A binder for this site must suit several kinds of chemistry at once: basic and aromatic side chains projecting from helices, small polar groups between them, and a neighbouring strand bearing both charges. The target is a stress-response A/B barrel domain-containing protein from Actinomycetes, and the binder is a nanobody. All structures and binding effects here are computed, not measured.

Target sequence: MITHIALFKLKDGIERSSPSVVEAEKFARAVGSHVPELVDWRVGWNMVDRDISYDFAVIGVLPDLAALEKYQANAFHQESVQKWREISDWVVADLEDS

Starting nanobody: QVQLVESGGGVVQPGRSLRLSCAASGSTDSIEAMGWYRQAPGKQRELVASIIIGIDYINYADSVKGRFTISRDNSKNTMYLQMNSLKPEDTAVYYCYAEVYYDSSSRPNYIRTYWGQGTQVTVSS

Here is the predicted structure of the unmutated complex.
Amino acid sequence: MITHIALFKLKDGIERSSPSVVEAEKFARAVGSHVPELVDWRVGWNMVDRDISYDFAVIGVLPDLAALEKYQANAFHQESVQKWREISDWVVADLEDS
Amino acid sequence: QVQLVESGGGVVQPGRSLRLSCAASGSTDSIEAMGWYRQAPGKQRELVASIIIGIDYINYADSVKGRFTISRDNSKNTMYLQMNSLKPEDTAVYYCYAEVYYDSSSRPNYIRTYWGQGTQVTVSS
């Protein structure tokens, strides 16, 4: 099992309430149903504001590296990534679970 | 809670049409996405078509583009899949699904997927 984690920080001047962020959030929520390889999918906004905090997070669980590659190549997921690229910068970690 | 009931499956000859329906009941105002998956014997399940509610986004699998049309009626309680120019490779059990987003103090940012029971579509001579 692989746990995929992405943390997003909105670019300067972009508010959570803006139409572009609302659209990107709806895409992110739908990734779980559009990528059949995903075993689990969670998204959410940061609720504790610290200097090191990011704004939005996604967490996906995949069975193996082959599934992770299909997730990365998935056309709907790539469209979601494009929406998020317009409004944010992000970092990724992939953890191996048993 | 959301309940989904599919209908409209059957046996048809190649080139013919079928229309699938998915009636949603329960807490339907919380639905944020709906769509169709299918699974043929010996194959992995495949996303066929989907709608993201609120942004008027519709997605189709490449294998069905131009032949299938997903829609919702004005009540937003029923989703349809119009399947034209059916081929033997479209033979599968078709499942509708709905995604619900819950955001409450006890369970913030929770996404749950509800599934129908499936309806068989068979395309054969």

Numbering runs sequentially along each chain, not by an antibody scheme, and every swap is in the binder. At the outset, CDR1's E32 pairs with target R29, while CDR2's I52, I55 and Y57 cover the region around target F27 and F76. Binder Y37, L47, S50, Y97 and E99 surround target S33 and H34.

We begin with E32G, S50V and N59D. Carrying these, the binder forms a far weaker predicted interaction than the starting design. The swaps remove the charge that pairs with target R29 and the hydroxyl that bonds to target H34, and put an acid near that histidine. The model cannot place the variant reliably, so the blame cannot be divided.

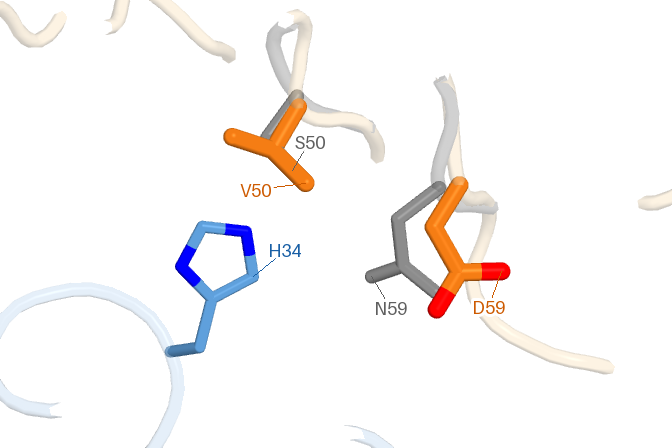
S50V and N59D, overlaid on the earlier pose beside target H34, with old side chains gray, new ones orange and target residues blue. Throughout, dashed lines are the polar contacts of just the one model drawn; the text goes by what most predictions agree on, which may be fewer bonds.

Once E32D, M34V and E99T are made, the modelled interaction is strengthened, and this becomes the best design so far. The shorter D32 forms salt bridges with both K26 and R29 of the target. T99 gives up the glutamate's hydrogen bonds to target S33, and position 34 stays out of contact. Binder I53 gains a backbone hydrogen bond to target K26, and Y101 reaches target V43. The improved charge pairing plausibly helps, though no swap is isolated.

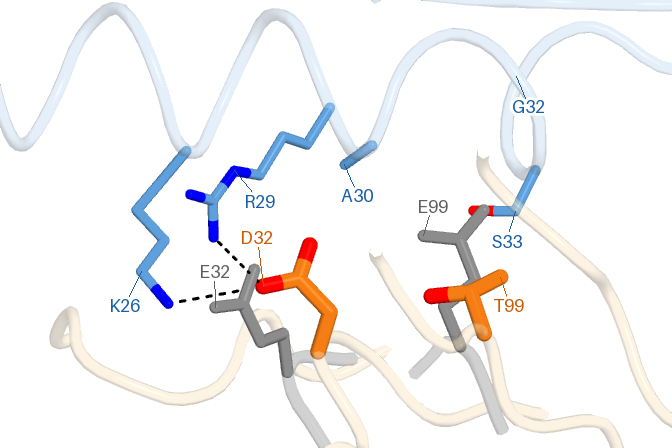
E32D and E99T near target K26, R29 and S33.

Basically, the next step, D32P with Y57H and N109R, pushes predicted binding sharply downward. No dependable arrangement emerges. Proline cannot keep the salt bridges, histidine offers target F27 and F76 a smaller ring, and arginine brings charge beside target V43 and G44; any of these could matter.

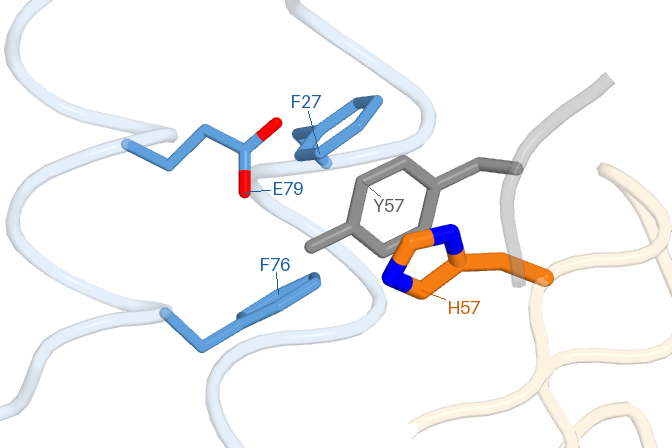
Y57H beside target F27, F76 and E79.

With A33V alone, the binder is expected to hold the target more tightly, and the swap is kept. Alanine makes no lasting contact, whereas valine rests against target A30, probably filling a small gap with its extra methyl groups. Binder Y97 also gains a hydrogen bond to target S33.

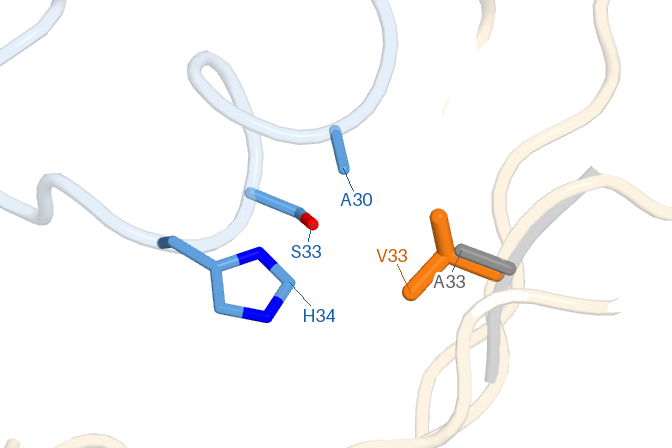
A33V near target A30, S33 and H34.

Carrying S50G, Y97T and Y101W, the binder forms a much weaker computed interaction than the best design so far. G50 lets go of target H34 and T97 of target S33, while W101 still lies against target R29 and V43. Binder N109 also leaves target G44. Uncovering the serine and histidine looks the likeliest cost.

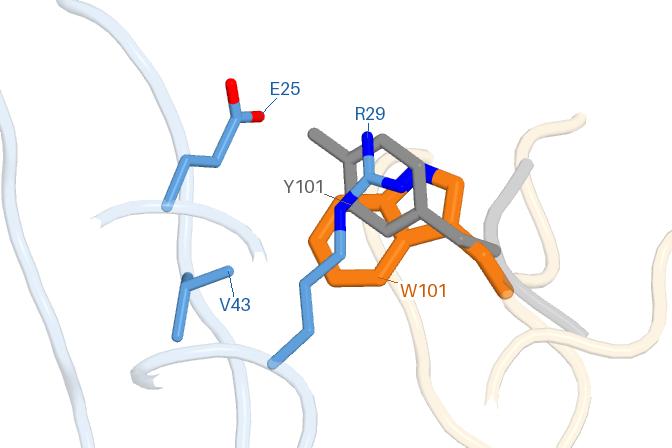
Y101W among target E25, R29 and V43.

Once V33F, I55T and Y101K are made, the predicted interaction is badly undermined. Without a trustworthy structure I can only suggest reasons: phenylalanine may crowd target A30, threonine offers target F27 less nonpolar surface, and lysine may repel target R29.

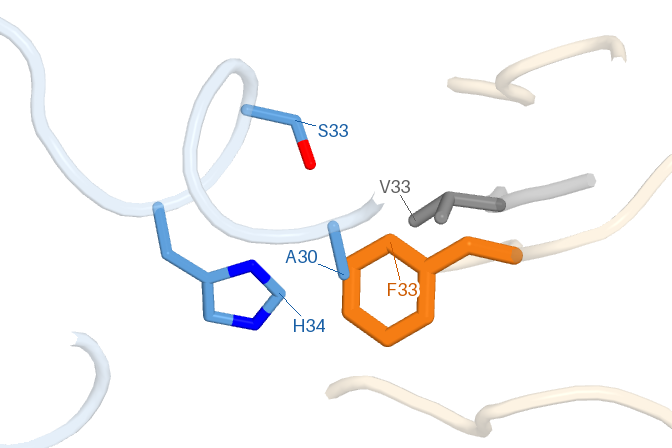
V33F near target A30, S33 and H34.

Y57W with Y101Q pushes computed binding downward. W57 still covers target F27 and F76 but, lacking the hydroxyl, loses the hydrogen bond to target E79. Q101 hydrogen-bonds to target R29 and the V43 backbone, and CDR3 gains links to target D40, W41 and R42. Those gains apparently fail to offset the losses, which include binder D32's bridge to target K26.

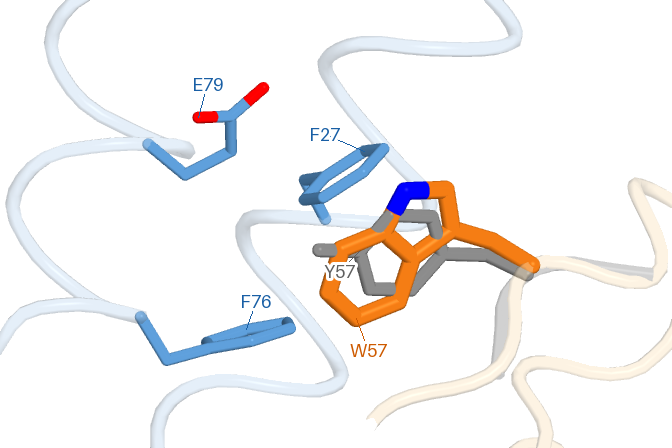
Y57W beside target F27, F76 and E79.

Once it takes on I55F and Y97N, the binder is predicted to bind far more loosely. Its placement becomes uncertain. A rigid ring may fit target K26 and F27 less well than isoleucine, and asparagine may be too short to replace tyrosine at target S33.

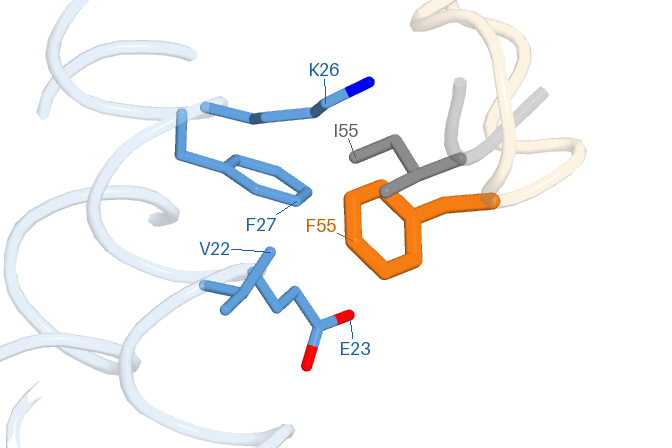
I55F near target E23, K26 and F27.

Carrying I55Y, T99D and Y101W, the binder makes a far weaker modelled interaction. Y55 trades target F27 for packing and a backbone hydrogen bond at target E23. D99 bonds to target S33, and W101 retains the tyrosine's partners. Leaving F27 or burying an acid may be costly, but the contacts do not explain so large a drop.

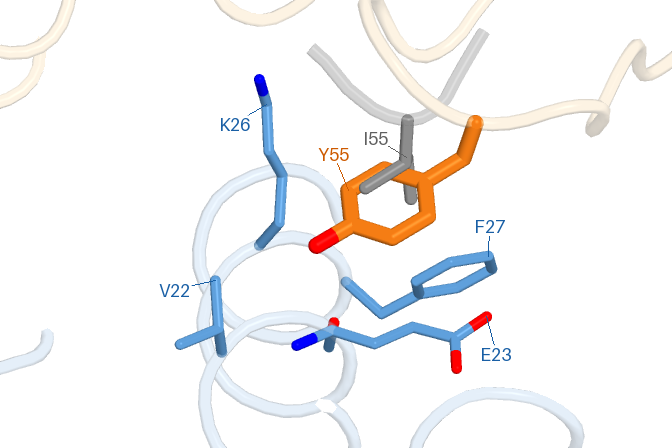
I55Y near target E23, K26 and F27.

Once Y57N and Y101N are made, the computed interaction is severely undermined. N57 retains target F27 but no longer reaches F76 or E79, and N101 bonds to target R29 while losing V43. Binder D32's bridge to R29 goes too. Small amides seem unable to span the surface these rings cover.

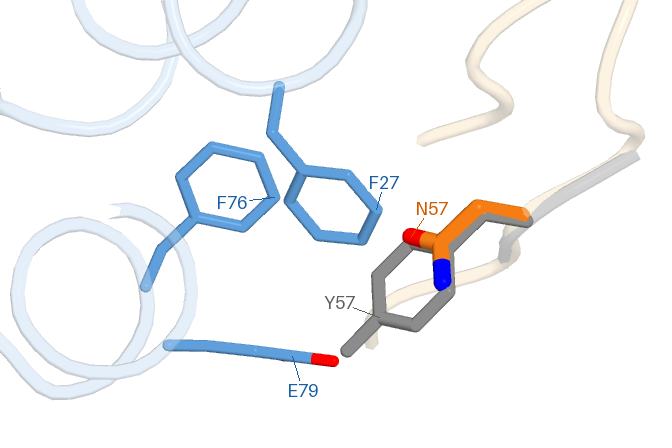
Y57N beside target F27, F76 and E79.

Basically, combining I53V, Y97G and N109F pushes expected binding steeply downward. Position 53 still only grazes target K26, and F109 keeps target V43 and G44. Glycine abandons the tyrosine's packing and hydrogen bond at target S33, which is my main suspect, even though binder T99 now leans on that serine.

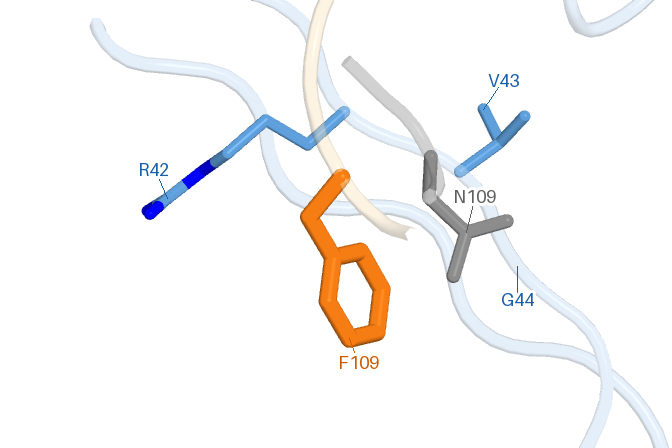
N109F near target R42, V43 and G44, with the old binder overlaid on the new pose.

With D32N and Y101F in place, the binder is modelled as binding much more loosely. Neutral N32 exchanges the salt bridges for a hydrogen bond to target K26, and F101, missing the hydroxyl, shifts from target V43 to A30. Binder Y97 also loses its bond to target S33. Similar shape appears insufficient when the charge and hydroxyl go together.

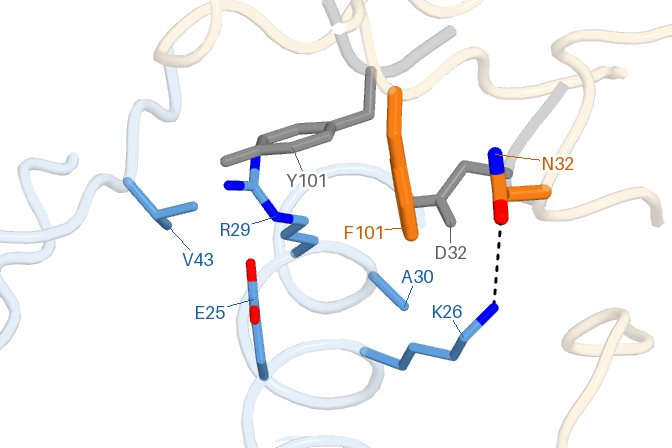
Y101F and D32N among target K26, R29, A30 and V43.

Carrying Y102E, D103S and S104T, the binder forms a weaker predicted interaction than the best design so far. None of these positions touches the target steadily, before or after. Binder R107, P108 and Y110 actually gain contacts around target D40 and R42, so the interface leaves this decline unexplained.

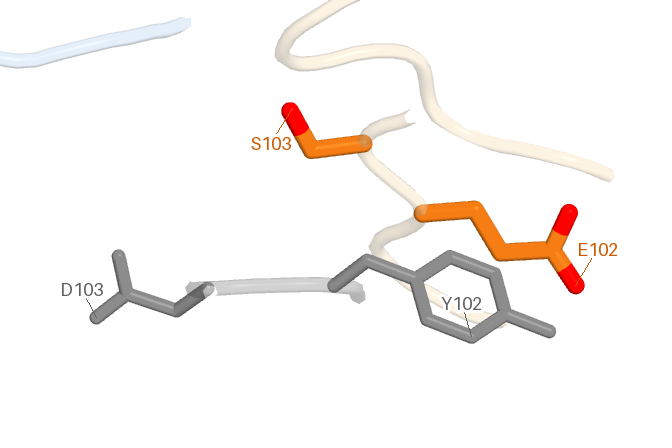
Y102E and D103S, with no target residue near enough to draw.

Once Y102E and T113I are made, the predicted interaction is strengthened, and both are kept. I113 settles against target S33, where threonine has no steady hold. E102 remains out of contact, but binder R107 pairs with target D40, and Y110 lies against target D40 and R42. The D40 contacts also appear in the previous step, so the added nonpolar packing may matter, although neither swap is tested alone.

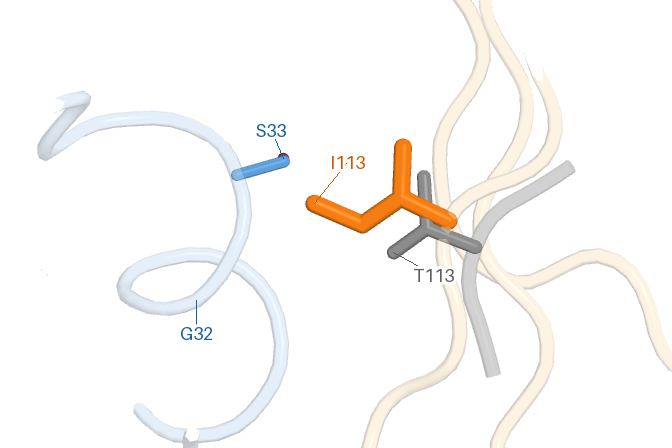
T113I beside target G32 and S33.

D32P, I53K and Y57R together push modelled binding far downward. No credible complex results. Losing the acid and adding lysine near target K26 probably spoils the charge match, while arginine replaces the ring that covers target F27 and F76.

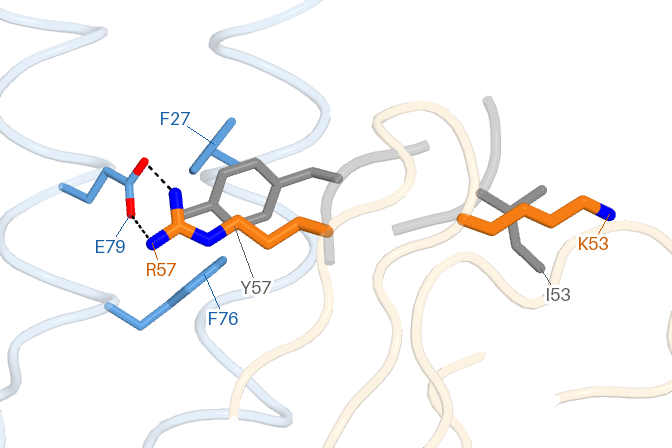
Y57R and I53K, shown with target F27, F76 and E79.

Once it takes on I55G, Y97N and I111Y, the binder is expected to bind far more loosely. Its position is unresolved. Glycine removes the side chain facing target K26 and F27, asparagine replaces the ring at target S33, and tyrosine may disturb the place where I111 packs and pairs backbones with target W41.

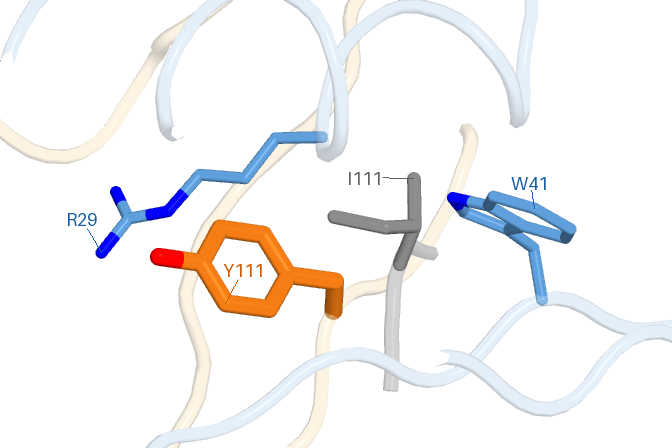
I111Y near target R29 and W41, with the variant overlaid on the earlier pose.

The best design overall carries E32D, A33V, M34V, E99T, Y102E and T113I. It is predicted to bind far better than the start, with a confidently modelled interface.

Final nanobody: QVQLVESGGGVVQPGRSLRLSCAASGSTDSIDVVGWYRQAPGKQRELVASIIIGIDYINYADSVKGRFTISRDNSKNTMYLQMNSLKPEDTAVYYCYATVYEDSSSRPNYIRIYWGQGTQVTVSS

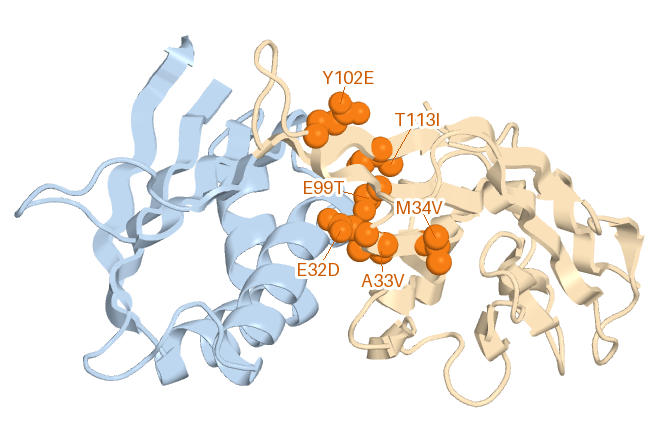
The whole final complex, with the target pale blue, the binder pale orange and the side chains changed from the start as orange spheres.

The predictions favor a short acid at binder position 32, facing target K26 and R29, and a small branched side chain at 33, against target A30. Around target F27 and F76 they favor keeping binder I52, I55 and Y57, whose hydroxyl reaches target E79. Target S33 and H34 are best served by binder S50, Y97 and I113, supported by Y37 and L47. Binder Y101 spans target R29 and V43, and CDR3 residues 107 to 111 follow the target strand from D40 to V43 through backbone bonds, packing and a salt bridge.

The predictions disfavor removing the acid at 32, shrinking Y97, or replacing I55, Y57 or Y101, even with larger rings. Each of those warnings rests on combined swaps, so the cost at any single position remains an inference.